# Antibody variants against a bacterial DUF2442 domain-containing protein

Target, a bacterial DUF2442 domain-containing protein: MHQEGVSVMPTITVVRVIPRENYHLEIEFSTGEVRLFDVRPYLDKGVFRQLKDQALFERAYVACDTVCWPNDLDIAPETLYVKSVPSSSAVHEKPENYEKHS

Starting antibody Fv, each chain numbered sequentially: VH: QVQLVQSGAEVKKPGSSVKVSCKASGYTFTDYNINWVRQAPGQGLEWMGRIDTVFDKADYNGKFKGRVTITADKSTSTAYMELSSLRSEDTAVYYCARGNTPQDGFLYWGQGTLVTVSS VL: DIVMTQTPLSLPVTPGEPASISCRSSKSLLHRNGYTYFYWYLQKPGQSPQLLIYQVSNRASGVPDRFSGSGSGTDFTLKISRVEAEDVGVYYCAQGEDYPFTFGGGTKVEIK

Here is the predicted structure of the unmutated complex.
Amino acid sequence: MHQEGVSVMPTITVVRVIPRENYHLEIEFSTGEVRLFDVRPYLDKGVFRQLKDQALFERAYVACDTVCWPNDLDIAPETLYVKSVPSSSAVHEKPENYEKHS
Amino acid sequence: QVQLVQSGAEVKKPGSSVKVSCKASGYTFTDYNINWVRQAPGQGLEWMGRIDTVFDKADYNGKFKGRVTITADKSTSTAYMELSSLRSEDTAVYYCARGNTPQDGFLYWGQGTLVTVSS
Amino acid sequence: DIVMTQTPLSLPVTPGEPASISCRSSKSLLHRNGYTYFYWYLQKPGQSPQLLIYQVSNRASGVPDRFSGSGSGTDFTLKISRVEAEDVGVYYCAQGEDYPFTFGGGTKVEIK
């Protein structure tokens, strides 16, 4: 995991979360990356079954440098990062709402 | 091209029920919720509820007190709204709308279905 | 329920002039994730509603830049810098912060 001391490999943290459709989270990490995390594999597991309630799922927020929900639910930042995929709405894209060809 | 196409207008008697359909196309049906919004003549918009198309779980505006049932059929990409114990006050245009992301709101709407409740 | 209060109820306008519509919510629409669940819709005569503005100030695709949204917390404003004939209809604010989702009572914009 670590090859050197802590000064070489900074800890990845969550800085922003937006709940999206189909039980996905859009997450910005301390690396500047924006990734999509699929919560669906967790929805039949223990306390995370509560997140099938979309009202609860939609209350995702950042606390303690990770994604939390009310009712003391959270997912570790390492899990969120490792199991996510790059987002098509990555930080480098800007909305193109004003198409000249329309 | 995302489209929501609703069933045709209906005339109903008080005390009966109506079931309005909303056929979705142009996207993967289970990727989004379908919402139902009504508008009485000359009045504003009123959210009735929504269906989670992944788990077939509906959330309702409590104003309707169990008179509304919202369902979905994944095999036909169609959502349904059934309103029972109809009253004259239920005369309205009923819309389905796709969306429920915190960012996007209701971007796509059906054409509306007029339901007239009269004796 | 979160009550959404729009003013004015009716807004006669002259083409080419600015217009402004206000909306106040009975509760803050700011979520712990930093997102504000506030929207503007336009219903043109004989049409379904269409989304104009989401998250207070973001224009939906295809919405002209003469439309702008602003505000925070409980107080929100839609501005049209130069009203055109195609802008007539009823404007609704809406919130998605808490269930049930609710709309303002509407502002009818019409050419005088």

All structures and binding outcomes here are computed predictions, not laboratory measurements.

1. Heavy-chain Pro102Asn + light-chain Glu97Asn replaces a proline resting against the target's Pro19 and a glutamate holding its Arg59 by a salt bridge and a backbone hydrogen bond. Predicted affinity falls sharply, and the complex cannot be modelled reliably. Loosening CDR-H3 and removing a charge pair are both plausible causes.

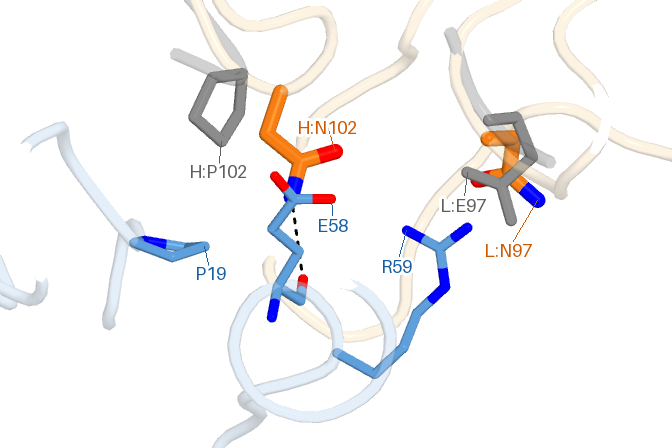
Heavy-chain Pro102Asn and light-chain Glu97Asn near the target's Pro19, Glu58 and Arg59, with old side chains gray, new ones orange and target residues blue. Each close-up shows one of several predicted models, with close polar atoms joined by dashes; the text counts only contacts that most of the models share.

2. Heavy-chain Asn100Tyr + light-chain Tyr99Asp alters two CDR3 residues that hydrogen-bond to the target's Glu58, with Tyr99 also touching its Ala55. The result is a large fall in predicted affinity, with no dependable binding geometry. Aspartate probably repels Glu58, and the new tyrosine may crowd it.

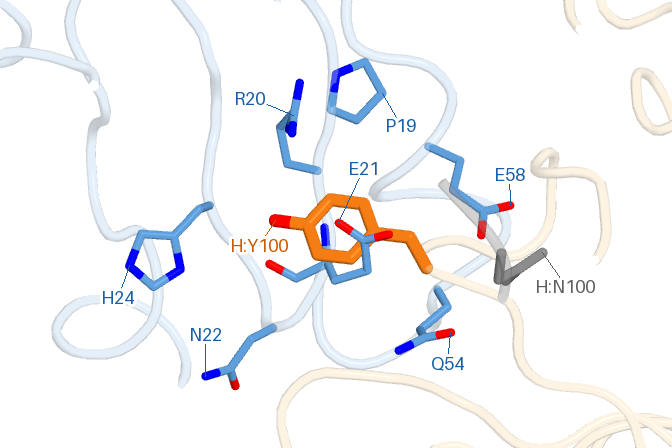
Heavy-chain Asn100Tyr, overlaid on the baseline pose near the target's Glu21, Gln54 and Glu58.

3. Heavy-chain Tyr32Asn + Arg50Glu changes a CDR-H1 ring lying against the target's Glu21 and the CDR-H2 arginine paired with its Glu58. Predicted affinity falls steeply, leaving the antibody's placement uncertain. Charge reversal beside Glu58 is the likelier cause, though losing the ring may contribute.

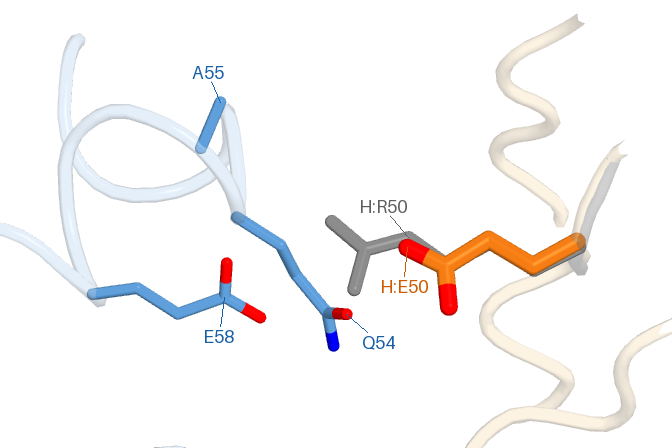
Heavy-chain Arg50Glu, overlaid on the baseline pose near the target's Gln54, Ala55 and Glu58.

4. Heavy-chain Asn33Ser + Asp52Trp replaces two hydrogen-bond partners of the target's Gln54; Asp52 also bonds to its Tyr23. Predicted affinity falls far below the baseline, and no trustworthy arrangement emerges. Serine may be too short to reach Gln54, and tryptophan too bulky for this polar site.

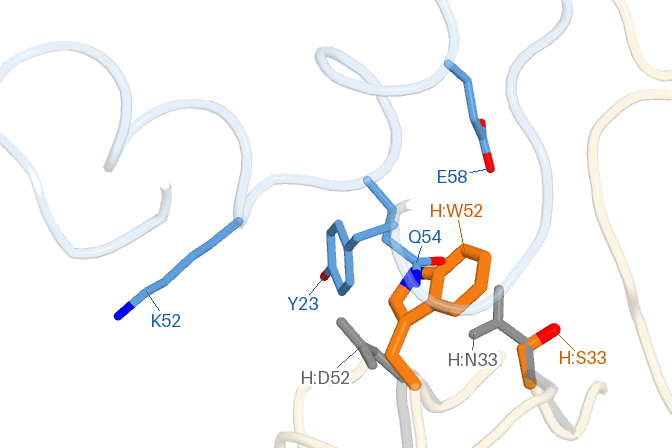
Heavy-chain Asn33Ser and Asp52Trp, overlaid on the baseline pose near the target's Tyr23 and Gln54.

5. Heavy-chain Tyr32Phe + light-chain Arg32Glu modifies the ring beside the target's Glu21 and a CDR-L1 arginine that touches and hydrogen-bonds to its Tyr61. Predicted affinity falls heavily. Both replacements still touch those partners, and the glutamate gains a salt bridge to the target's Arg59. However, the bond to Tyr61 disappears, as do heavy-chain Pro102's contact with the target's Pro19 and light-chain Glu97's backbone bond to Arg59. The new charge pair may disturb an existing network.

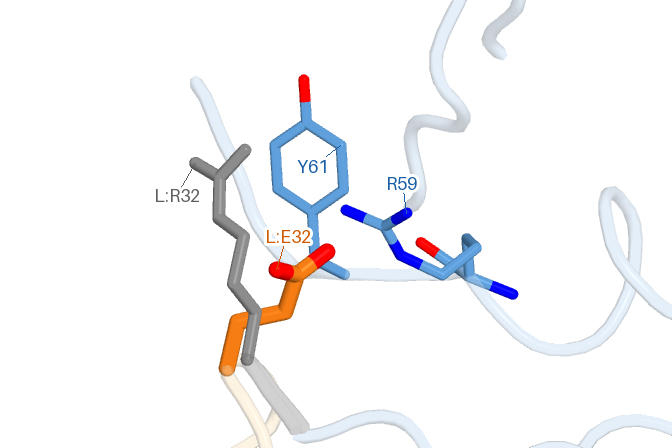
Light-chain Arg32Glu with the target's Arg59 and Tyr61.

6. Heavy-chain Asp31Glu + light-chain His31Tyr lengthens an acid hydrogen-bonded to the target's Asn22 and replaces a histidine that touches its Arg59 and bonds to its Glu58 backbone. Predicted affinity rises, and this variant becomes the baseline. The glutamate lies against Asn22, while the tyrosine rests on Arg59 and bonds to that residue's backbone. Elsewhere, heavy-chain Leu107 and light-chain Val63 meet the target's Pro95 and Tyr98, respectively, although heavy-chain Asp59 approaches the target's like-charged Asp53. A broader ring against arginine may help, but neither mutation is tested alone.

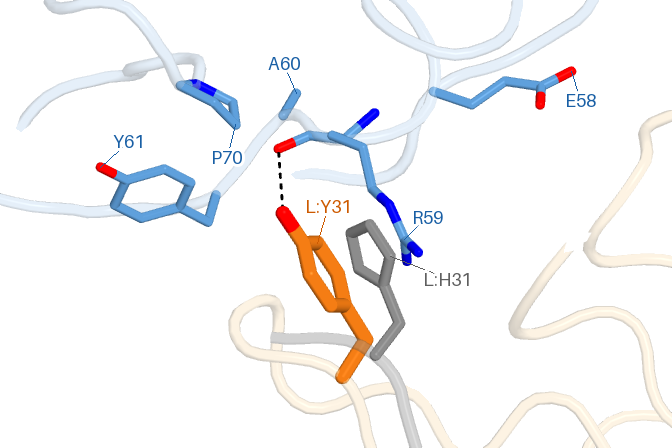
Light-chain His31Tyr with the target's Glu58, Arg59 and Ala60.

7. Light-chain Tyr31Trp + Tyr35Val changes the ring on the target's Arg59 and another that touches its Arg16 and Ile18, hydrogen-bonding to the former. Predicted affinity holds about level, so the baseline stays. Tryptophan keeps the Arg59 contacts and adds a bond to the target's Ala60 backbone and contact with its Pro70, while valine makes no lasting contact. Gain and loss may cancel, or both may matter little.

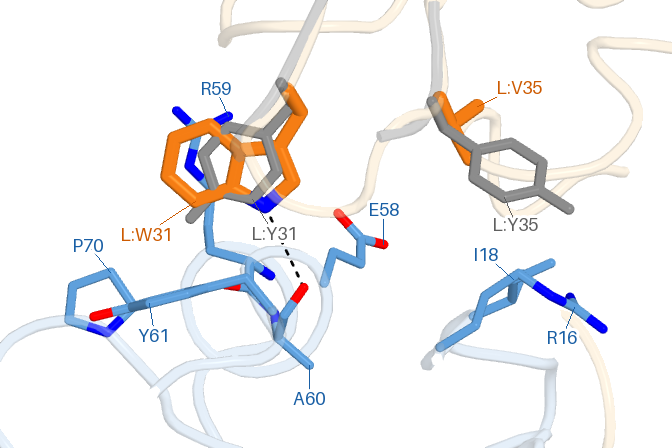
Light-chain Tyr31Trp and Tyr35Val with the target's Arg16, Ile18, Arg59, Ala60 and Pro70.

8. Heavy-chain Asp104Ala + light-chain Tyr54Glu removes a CDR-H3 salt bridge to the target's Arg20 and replaces a framework tyrosine with no stable target contact. Predicted affinity rises, and both mutations enter the baseline. Neither new residue holds the target, so direct contacts do not explain the gain. The loops may instead settle differently: heavy-chain Pro102 meets Arg20, heavy-chain Gln103 moves from the target's Ile18 to its Glu58, and light-chain Asn33 bonds to its Val17 backbone. Light-chain Tyr35 loses its bond to the target's Arg16, and heavy-chain Tyr108 leaves its Glu96.

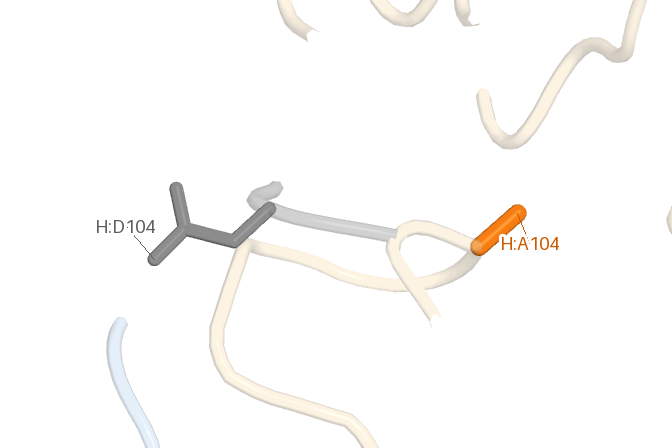
Heavy-chain Asp104Ala, with the earlier antibody overlaid on the new pose and no target residue near enough to draw.

9. Heavy-chain Asn33His + light-chain Tyr35Phe alters a hydrogen-bond partner of the target's Gln54 and the ring against its Ile18. Predicted affinity falls markedly, with no credible model of the complex. Phenylalanine keeps the ring, and valine was tolerated there in variant 7, so suspicion rests on histidine fitting poorly beside Gln54.

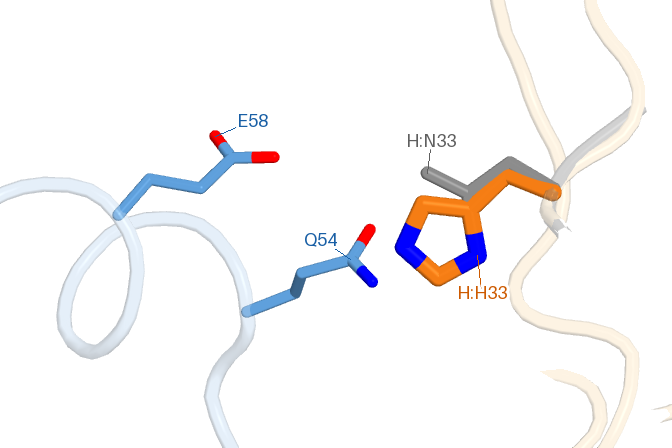
Heavy-chain Asn33His, overlaid on the baseline pose near the target's Gln54 and Glu58.

10. Heavy-chain Gln103Gly + light-chain Arg32Ser shortens residues lying against the target's Glu58 and Tyr61, respectively. A large fall in predicted affinity follows. Glycine loses its contact and may make CDR-H3 too flexible. Serine still touches Tyr61 but probably covers less of the ring.

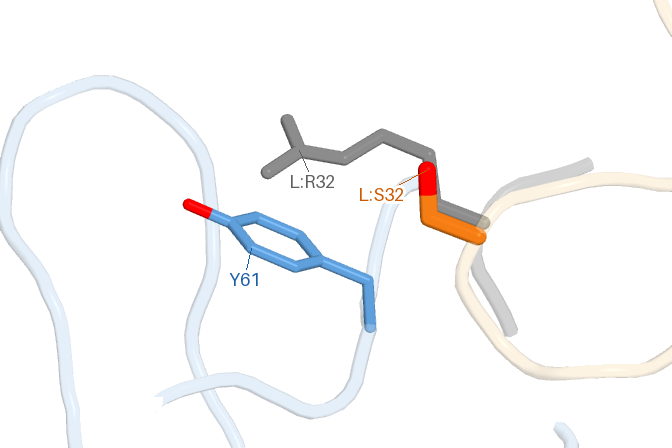
Light-chain Arg32Ser with the target's Tyr61.

11. Heavy-chain Asn33Ser + light-chain Tyr31His changes the asparagine bonded to the target's Gln54 and returns the tyrosine on its Arg59 to histidine. Predicted affinity falls a long way. Serine bonds to the target's Glu21 instead, while histidine bonds to Arg59 and the target's Glu58 backbone. Among other shifts, heavy-chain Glu31 loses its backbone bond to the target's Asn22, and light-chain Asn33 no longer rests on its Val17. The new bonds apparently cannot make up for those displaced.

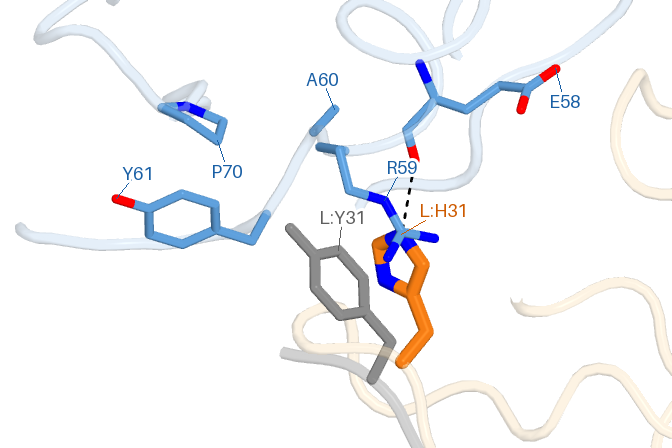
Light-chain Tyr31His with the target's Glu58 and Arg59.

12. Heavy-chain Tyr32His + light-chain Asn33Leu replaces the ring against the target's Glu21 and an asparagine that touches its Val17 and Tyr61 and bonds to the Val17 backbone. Predicted affinity falls severely, and the binding mode is unresolved. Leucine's side chain cannot satisfy a backbone polar group, and histidine may substitute poorly for tyrosine.

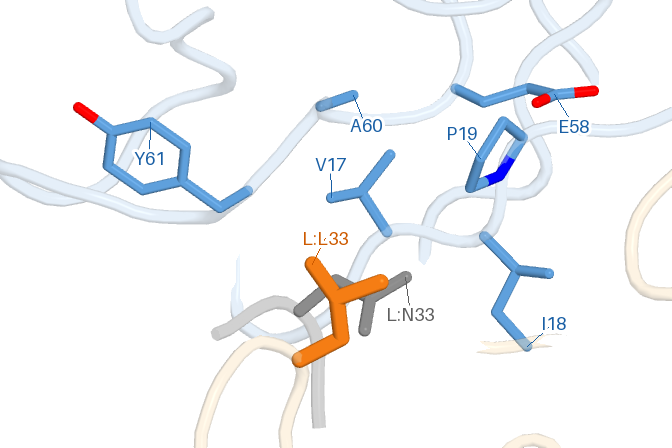
Light-chain Asn33Leu, overlaid on the baseline pose near the target's Val17 and Tyr61.

13. Heavy-chain Arg98Lys + light-chain Arg32Met changes one arginine paired with the target's Glu93 and another resting on its Tyr61. Predicted affinity is essentially unchanged, and the baseline stands. Lysine preserves the salt bridge, and methionine stays against Tyr61. Heavy-chain Tyr32 gains contact with Glu93, while light-chain Lys44 loses a bond to the target's Tyr98 backbone. Alongside variants 5 and 10, this suggests that Tyr61 suits a long, nonacidic neighbour that need not be positive.

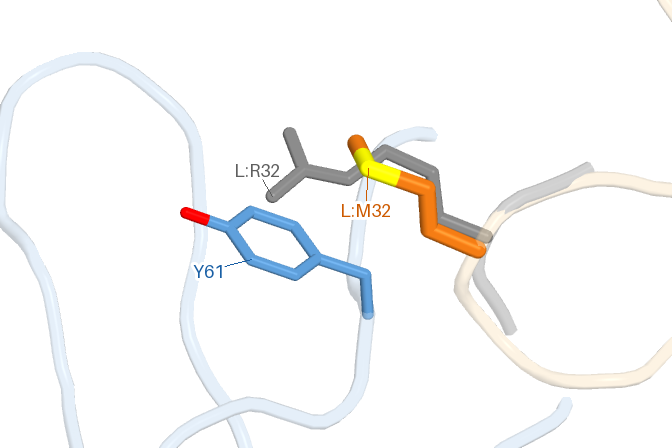
Light-chain Arg32Met with the target's Tyr61.

14. Heavy-chain Arg50Tyr + Asp52Ile replaces the arginine paired with the target's Glu58 and the aspartate that bonds to its Tyr23 and touches its Gln54. Predicted affinity falls drastically, and the model finds no convincing fit. These more hydrophobic residues probably leave the target's polar groups poorly satisfied.

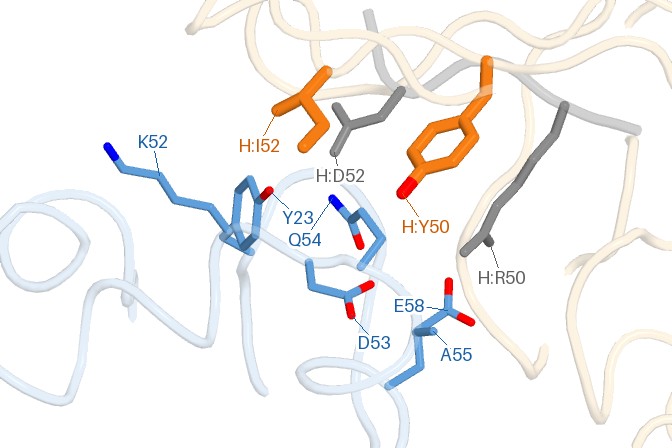
Heavy-chain Arg50Tyr and Asp52Ile near the target's Tyr23, Gln54 and Glu58.

15. Heavy-chain Tyr27His + Arg50Gly changes a CDR-H1 tyrosine that only grazes the target's Glu93 and removes the side chain paired with its Glu58. Predicted affinity again falls sharply, without a reliable structure. The missing salt bridge is the likelier cause, since all three replacements of Arg50 accompany large losses.

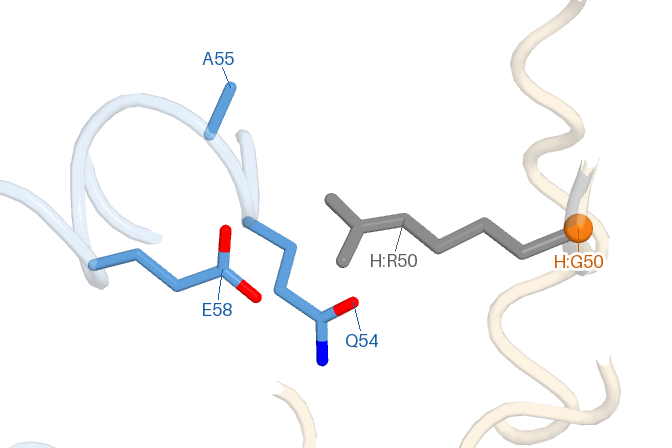
Heavy-chain Arg50Gly, overlaid on the baseline pose near the target's Gln54, Ala55 and Glu58.

The best design is variant 8, carrying heavy-chain Asp31Glu + Asp104Ala and light-chain His31Tyr + Tyr54Glu. Its predicted affinity is far above the starting antibody's, and its interface is modelled with confidence.

Final sequence: VH: QVQLVQSGAEVKKPGSSVKVSCKASGYTFTEYNINWVRQAPGQGLEWMGRIDTVFDKADYNGKFKGRVTITADKSTSTAYMELSSLRSEDTAVYYCARGNTPQAGFLYWGQGTLVTVSS VL: DIVMTQTPLSLPVTPGEPASISCRSSKSLLYRNGYTYFYWYLQKPGQSPQLLIEQVSNRASGVPDRFSGSGSGTDFTLKISRVEAEDVGVYYCAQGEDYPFTFGGGTKVEIK

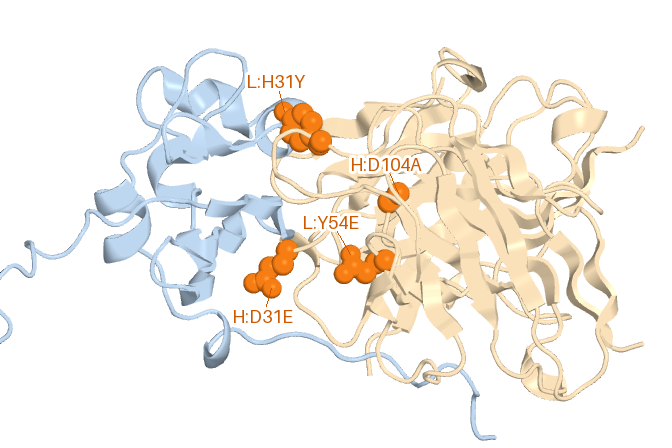
The final complex, with the target pale blue, the antibody pale orange and side chains differing from the start as orange spheres.

Because mutations come in pairs, preferences at single positions remain inferences. The predictions favor a positive charge and a hydrogen-bond donor at the target's Glu58, supplied by heavy-chain Arg50 and light-chain Tyr99. Its Gln54 and Tyr23 suit the compact, polar heavy-chain Asn33 and Asp52. Its Arg59 suits an acid at light-chain 97 and a large aromatic at light-chain 31.

Around this centre, the predictions favor keeping heavy-chain Tyr32 and Pro102, light-chain Asn33 at the target's Val17 backbone, and arginine or methionine at light-chain 32 against its Tyr61. Arginine or lysine at heavy-chain 98 serves the target's Glu93, while the salt bridge to its Arg20 appears dispensable. Heavy-chain Phe55 against the target's Tyr23, Leu43 and Lys52, and the light-chain framework around its Tyr98, also contribute contacts but go untested. The predictions disfavor acids facing Glu58, bulky or hydrophobic replacements in the polar centre, and trading established hydrogen bonds for new ones.